Side-chain edits in a nanobody designed against a Dabb family protein

The nanobody covered a largely helical surface of a Dabb family protein from Actinomycetota, where charged and polar side chains lay alongside methionine, tyrosine and alanine. All structures and effects described here were computed, and none came from a binding measurement. Residues are numbered sequentially along each chain, without an antibody numbering scheme.

Target sequence, possibly a single domain of the protein: MIRHTVAWKFREGVDAQTEYSVLEELSRFPEEFPAMRGWTIGPNLSDRDDTYTHAFTVDFDTEDELQAYLRSEQHEMYVATRWREVVAARAIVTLEILG

Starting nanobody: QVQLQESGGGLVQPGGSLRLSCAASGSTSSIFYMGWYRQVPGKERELVATINKYGGTYFADSARGRFTISRGNAKNTVYLQMNNLKPEDTAVYYCWSRPLFGRGSQTWGQGTQVTVSS

Modelled complex:
């Protein structure tokens, strides 16, 4: 089981309506990618580290399924046309769930 | 249903320009992406350019710097401006659209021929 987490900060000047629409768009990714499990998204509530304002987390059964998602035309098109326009910084953590 | 109608193809000399148009009709509120693919006989269709409903664009490497994509005033028409055309740009160009979510439903136009030859 692979857990993929992406945290990000929106660019300065991105308004709340745009932030909301991006969150709504991302929340529909499991409809496009049925290998996704346990999709979770929301604002960062930490008062200890505000480097990133939002994150999503999603699981895949295998690393091959994660790589199929990351290399998909639908993923690459969204990243190039929408994500890079509104995101200032991001961090990606991909872990194997030990159990 | 979404219907797509292309126009603007034709014969042009190397180094020339063409402008393709695509008009969408029907249930157009579901469209997230519009754009262009092209196909040379015997090969798979390849992406040329796409634009999302917010104006964000993406280009294949072969098109980047030579082609631009834009939307018309009503947002249901997309234009592909092709400059400095080369013989390898010869293909049938298809307008294409899809929603963001669901099972990747796609709609294709009937295609318009672009021929670049001396």
């Amino acid at each position: 089981m692979i857990r993929h987490t992406v945290a990000w900060k929106f660019r300065e000047g991105v308004d709340a309506q745009t932030e909301y629409s991006v969150l709504e768009e991302l929340s529909r990714f499991p409809e496009e990618f049925p290998a996704m499990r346990g999709w979770t998204i929301g604002p960062n509530l930490s008062d200890r580290d505000d480097t990133y304002t939002h994150a999503f987390t999603v699981d895949f059964d295998t690393e091959d399924e994660l790589q199929a998602y990351l290399r998909s035309e639908q993923h690459e098109m969204y990243v190039a046309t929408r994500w890079r326009e509104v995101v200032a910084a991001r961090a990606i953590v991909t872990l194997e769930i030990l159990g | 249903q979404v219907q797509l109608q292309e126009s603007g193809g034709g014969l042009v000399q190397p180094g020339g320009s063409l402008r393709l148009s695509c008009a969408a009709s029907g249930s157009t509120s579901s469209i997230f992406y519009m754009g262009w693919y092209r196909q040379v006989p015997g090969k798979e269709r390849e992406l040329v350019a796409t634009i999302n409903k917010y104006g964000g664009t993406y280009f294949a490497d072969s098109a980047r710097g030579r082609f631009t994509i834009s939307r018309g005033n009503a947002k249901n028409t997309v234009y592909l401006q092709m400059n400095n055309l080369k013989p390898e740009d010869t293909a049938v160009y298809y307008c294409w659209s899809r929603p963001l979510f669901g099972r990747g439903s796609q709609t294709w136009g009937q295609g318009t021929q672009v021929t670049v030859s001396s």

Each variant was made from, and compared with, the best design up to that point, called the parent sequence.

In silico, Y58L improved affinity greatly over the starting design. In CDR2, Tyr58 had rested against target Ala80. Leucine kept that contact and also reached target Met77, while binder Phe101 lost touch with target Glu31. A smaller, aliphatic side chain probably fitted this nonpolar spot better than a phenol ring did. The variant became the parent sequence.

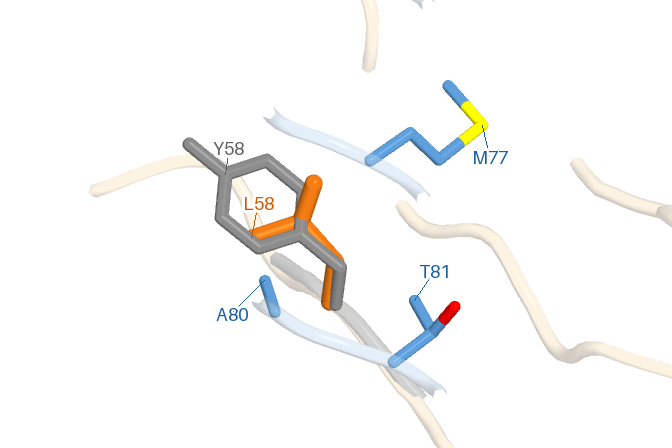
Y58L is shown near target Met77, Ala80 and Thr81, with the old side chain gray, the new one orange and target residues blue. Dashes in these pictures mark polar contacts in a single prediction; the text follows the consensus of the predictions, so the two can differ.

R98Y+F101H was predicted to be strongly unfavorable for binding the target. In the parent's CDR3, Arg98 formed a salt bridge with target Glu32, and Phe101 lay against target Glu25 and Arg28. The variant could not be placed reliably on the target and was dropped. Tyrosine cannot form the salt bridge, a plausible cause, although the two edits were not separated.

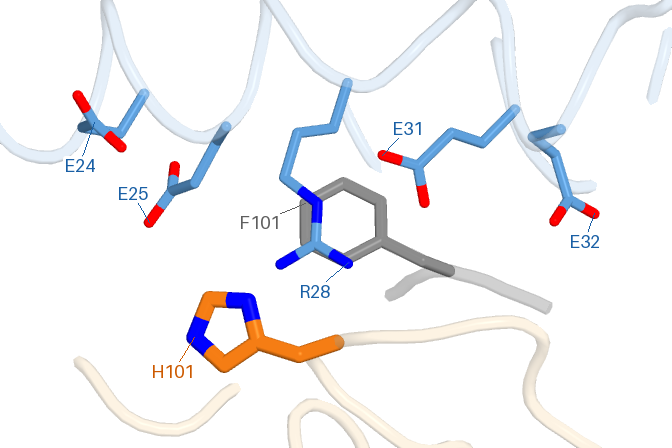
F101H is overlaid on the parent's pose near target Glu25, Arg28, Glu31 and Glu32.

The computed binding outlook for F32R+L58R was strongly negative. Phe32 of CDR1 had leaned on target Glu25, and binder Leu58 on target Met77 and Ala80. No dependable binding pose emerged, and the parent was retained. Both edits replaced a hydrophobic group with a charge that is costly to bury, so either could have been responsible.

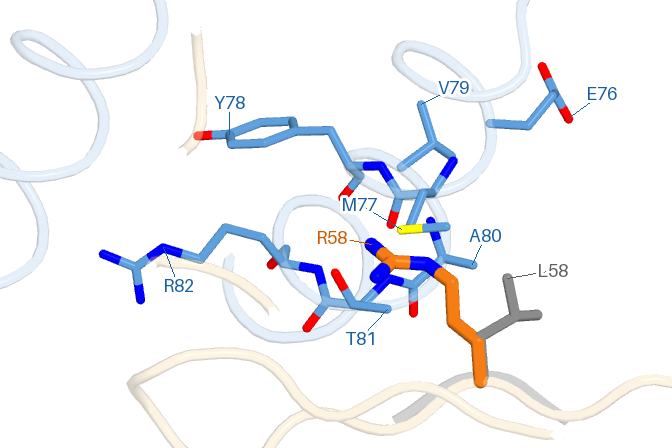
L58R is overlaid on the parent's pose near target Met77, Ala80 and Thr81.

The Y54F+R98K variant's predicted affinity declined relative to the parent sequence, and it was set aside. At CDR2 position 54, phenylalanine still touched target Arg82 but lacked the hydroxyl that had hydrogen-bonded to target Glu25. Binder Lys98 preserved the salt bridge to target Glu32. The missing hydrogen bond was the more obvious suspect, though this pair could not establish it.

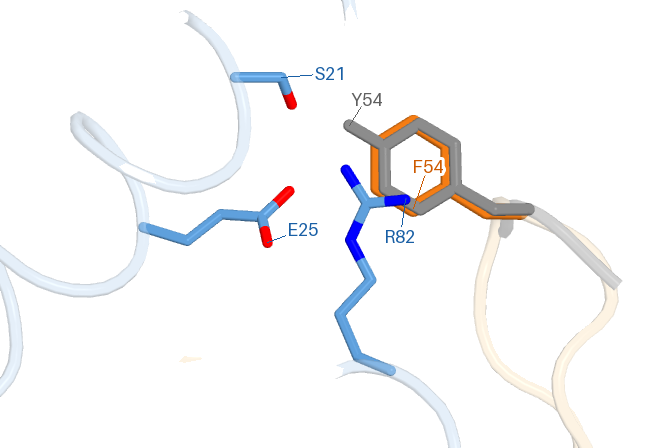
Y54F is shown with target Ser21, Glu25 and Arg82.

F32V+Y33R was modelled as highly unfavorable and was not kept. These CDR1 edits removed the Phe32 ring from beside target Glu25, along with Tyr33, which had covered target Met77 and hydrogen-bonded to the backbone of target Tyr78. The variant's position on the target was uncertain. The loss of neighboring rings and a new charge near methionine were both possible explanations.

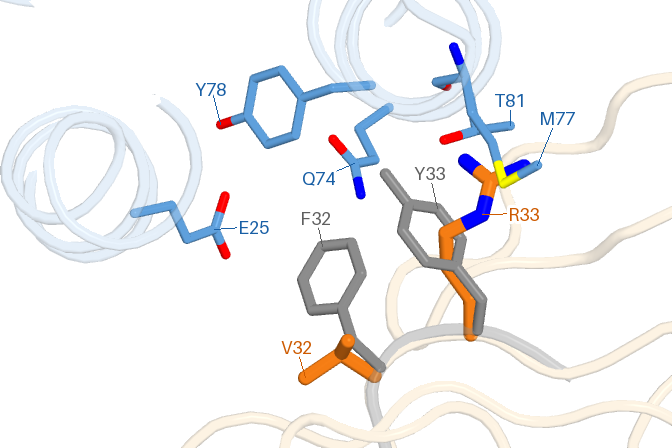
F32V+Y33R is overlaid on the parent's pose near target Glu25, Met77 and Tyr78.

For F101G, the predicted binding outlook was positive. The Phe101 ring had lain against target Glu25 and Arg28, whereas glycine only grazed target Arg28, Glu31 and Glu32. Binder Asn52 also lost its close packing with target Thr81. Reduced contact did not itself explain a gain, but a bulky ring may have been a poor fit for this charged patch, or glycine may have let CDR3 settle more comfortably. The edit was carried forward.

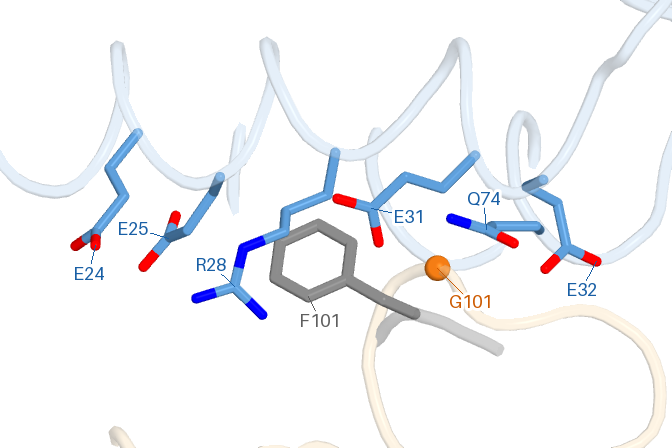
F101G is shown near target Glu25, Arg28, Glu31 and Glu32.

In silico, the Y33F variant's affinity was on par with the parent sequence, which remained in place. Phenylalanine gave up the hydrogen bond to the backbone of target Tyr78 but made nonpolar contact with that residue and with Met77. Binder Leu47, Asn52 and Leu100 gained contacts with target Met77, Thr81 and Gln74, respectively. The hydroxyl therefore appeared dispensable, perhaps because packing compensated for it.

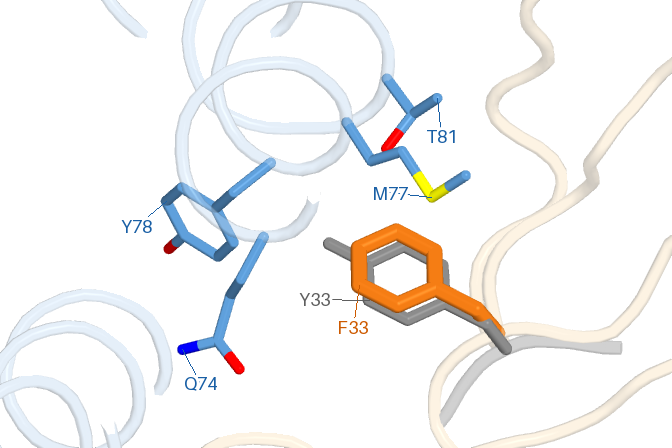
Y33F is shown with target Gln74, Met77, Tyr78 and Thr81.

Y54E+R98V was predicted to be very unfavorable and was discarded. In the parent, binder Tyr54 hydrogen-bonded to target Glu25 and touched Arg82, while binder Arg98 paired with target Glu32 and hydrogen-bonded to Gln74. The variant yielded no trustworthy pose. A carboxylate at position 54 could repel target Glu25, and valine could replace neither polar interaction of the arginine, but their shares of the loss were unresolved.

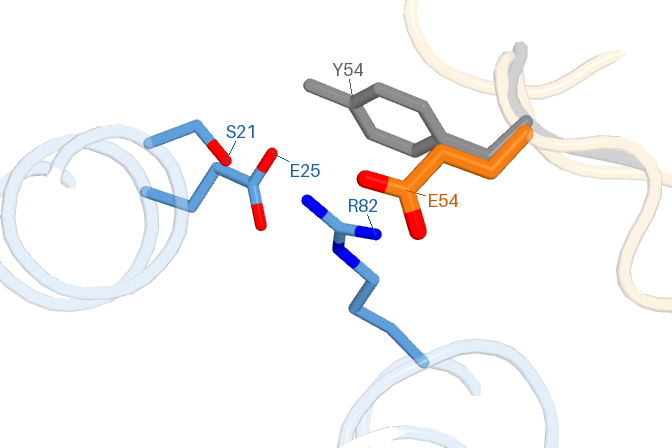
Y54E is overlaid on the parent's pose near target Ser21, Glu25 and Arg82.

The modelled binding outlook for R98K alone was neutral, leaving the parent unchanged. Lysine kept the salt bridge to target Glu32 and still touched Gln74, though without arginine's hydrogen bond. Binder Leu47 and Asn52 gained contacts with target Met77 and Thr81. Either positive side chain seemed adequate, which pointed to Y54F as the source of the earlier Y54F+R98K decline, albeit in a different parent.

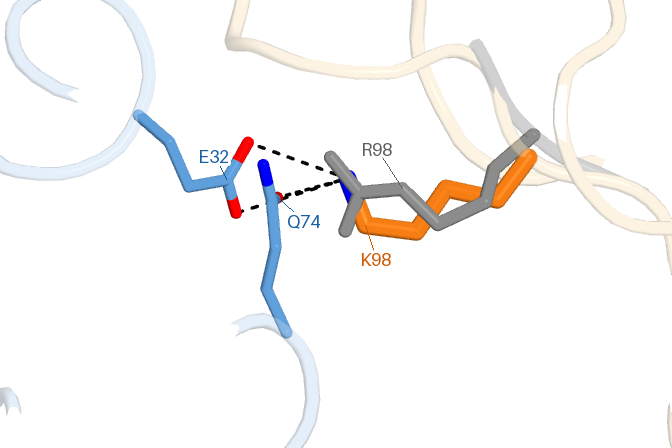
R98K is shown with target Glu32 and Gln74.

The T50V+R98K variant's computed affinity improved over the parent sequence. In CDR2, Val50 touched target Met77 as threonine had, and Lys98 again paired with target Glu32 without hydrogen-bonding to Gln74. Binder Tyr37 and Asn52 gained packing against target Glu73 and Thr81, while binder Leu58 left target Met77. Because R98K alone had been neutral in the same parent, the gain probably came from T50V, which exchanged a hydroxyl for a methyl group beside the hydrophobic methionine. Both edits were carried forward.

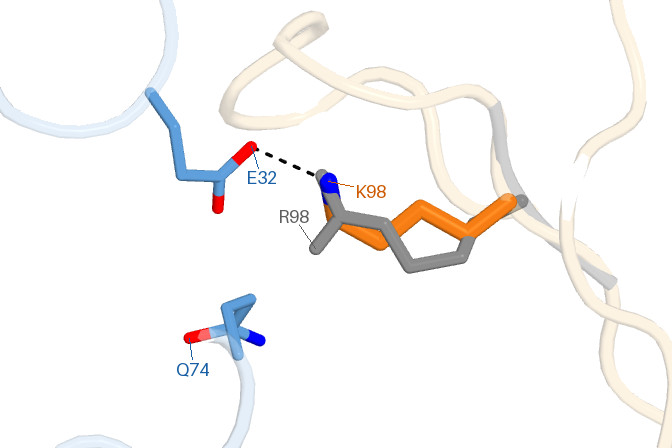
The R98K edit of T50V+R98K is shown with target Glu32 and Gln74.

K98R+G101Y was predicted to be unfavorable and was not adopted. Arginine kept the salt bridge to target Glu32 but lost lysine's contact with Gln74. In the parent, binder Gly101 formed a backbone-to-backbone hydrogen bond with target Glu32. Tyrosine instead hydrogen-bonded to target Arg28 and lay against it and Glu31, and the backbone of binder Gly102 bonded to Glu32. Binder Phe32 lost contact with target Tyr78. Since arginine and lysine had performed alike, the ring was the likelier liability.

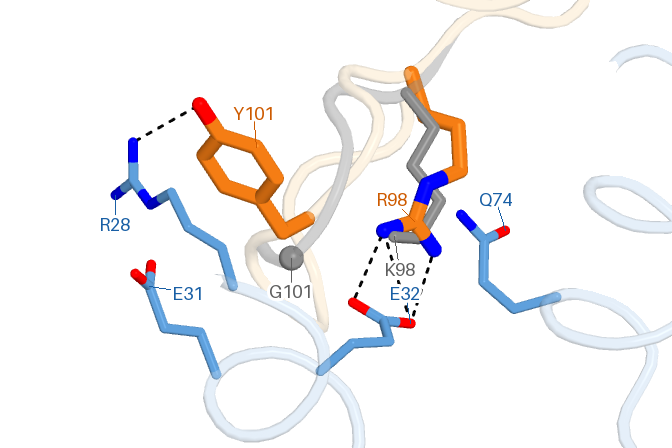
K98R+G101Y is shown with target Arg28, Glu31, Glu32 and Gln74.

For F32L, the computed binding outlook was sharply negative, and the parent stood. Binder Phe32 had spanned target Glu25 and Tyr78, but leucine made no persistent contact. Binder Leu100 also lost target Tyr78, while binder Tyr54 gained packing against target Glu25. Hydrophobicity alone was apparently insufficient without the ring's reach and flat face, consistent with the earlier pairs that removed Phe32.

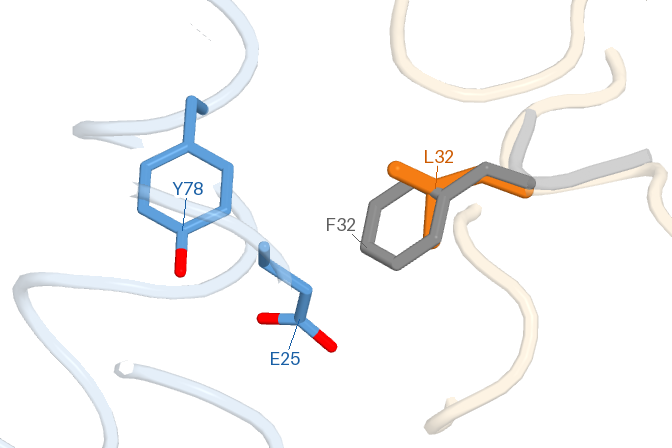
F32L is shown with target Glu25 and Tyr78.

In silico, the Y33G variant's affinity fell far below that of the parent sequence, and it was dropped. Glycine scarcely reached target Met77 and lost the hydrogen bond to the backbone of target Tyr78. Binder Phe32 exchanged target Glu25 for Met77 and Arg82, binder Tyr54 gained packing against Glu25, and binder Tyr37 lost its packing against target Glu73. Given that Y33F had been tolerated, the missing ring was the probable cause.

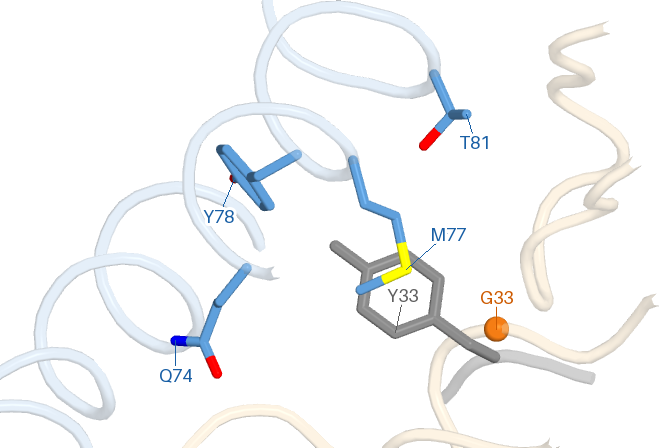
Y33G is shown with target Gln74, Met77, Tyr78 and Thr81.

G101Y alone was modelled as strongly unfavorable and was not retained. Tyrosine rested against target Arg28, but the backbone hydrogen bond to target Glu32 disappeared, as did the contact between binder Phe32 and target Tyr78. Unlike in K98R+G101Y, binder Gly102 supplied no replacement bond, which may explain the steeper decline.

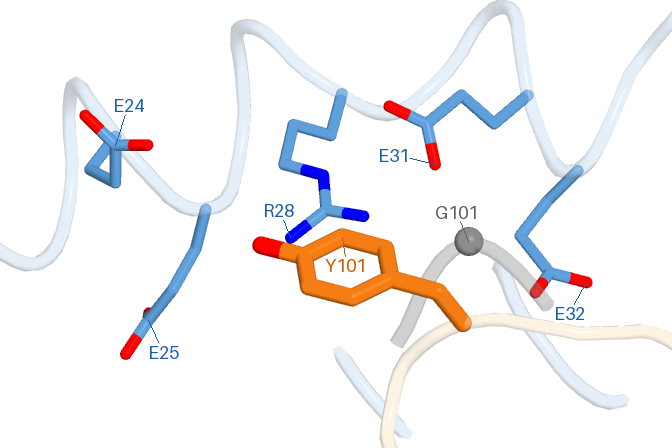
G101Y is shown near target Glu25, Arg28, Glu31 and Glu32.

The predicted binding outlook for G101F was negative, so glycine was kept. The restored ring touched target Arg28 and Glu31, the hydrogen bond to target Glu32 passed from binder residue 101 to Gly102, and binder Phe32 again lost target Tyr78. This mirrored the F101G result and suggested that a ring here disturbed the fit of the loops.

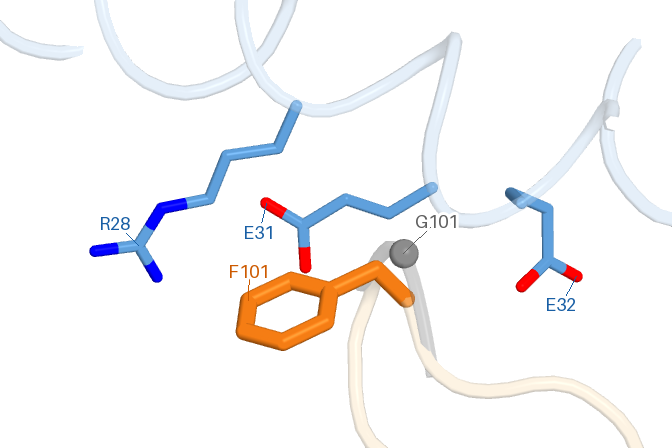
G101F is shown with target Arg28, Glu31 and Glu32.

The Y54R variant's predicted affinity declined steeply relative to the parent sequence, and it was not carried forward. Arginine replaced the hydrogen bond to target Glu25 with a salt bridge, but its contact with target Arg82 brought like charges together. Binder Tyr37 and Asn52 lost their packing against target Glu73 and Thr81. Repulsion and these losses probably outweighed the new ion pair.

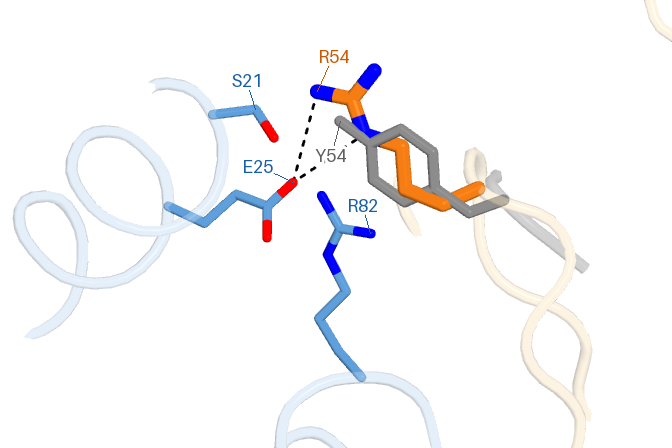
Y54R is shown with target Ser21, Glu25 and Arg82.

The best design overall carried T50V+Y58L+R98K+F101G. Its predicted binding was far better than that of the starting design, and its interface was modelled with confidence.

Final nanobody: QVQLQESGGGLVQPGGSLRLSCAASGSTSSIFYMGWYRQVPGKERELVAVINKYGGTLFADSARGRFTISRGNAKNTVYLQMNNLKPEDTAVYYCWSKPLGGRGSQTWGQGTQVTVSS

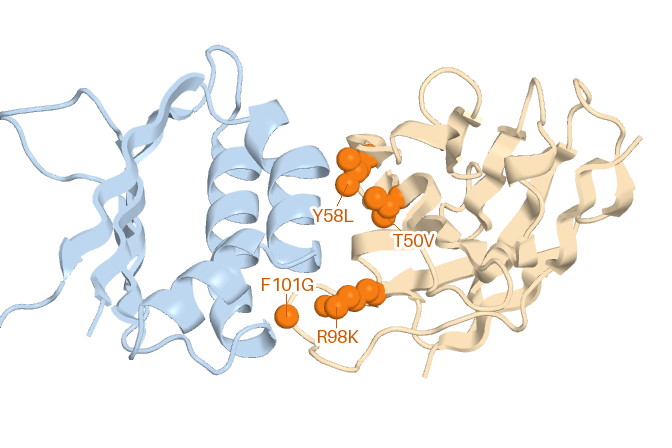
The final complex is shown with the target pale blue, the binder pale orange and the side chains that differ from the start as orange spheres.

Taken together, the predictions favored nonpolar coverage of target Met77, Tyr78 and Ala80, with phenylalanine at binder position 32, tyrosine or phenylalanine at 33, leucine at 58 and probably valine at 50. Between target Glu25 and Arg82, they favored tyrosine at binder position 54, an uncharged ring able to donate a hydrogen bond. Near target Glu32, they favored lysine or arginine at binder position 98 and glycine at 101. Binder Tyr37, Asn52, Trp96, Leu100 and Arg103 also contacted the target in the final model but were never varied. The predictions argued against smaller, nonaromatic side chains at binder positions 32 and 33, a charge at 54, a ring at 101 and, on the evidence of paired edits only, removal of the positive charge at 98.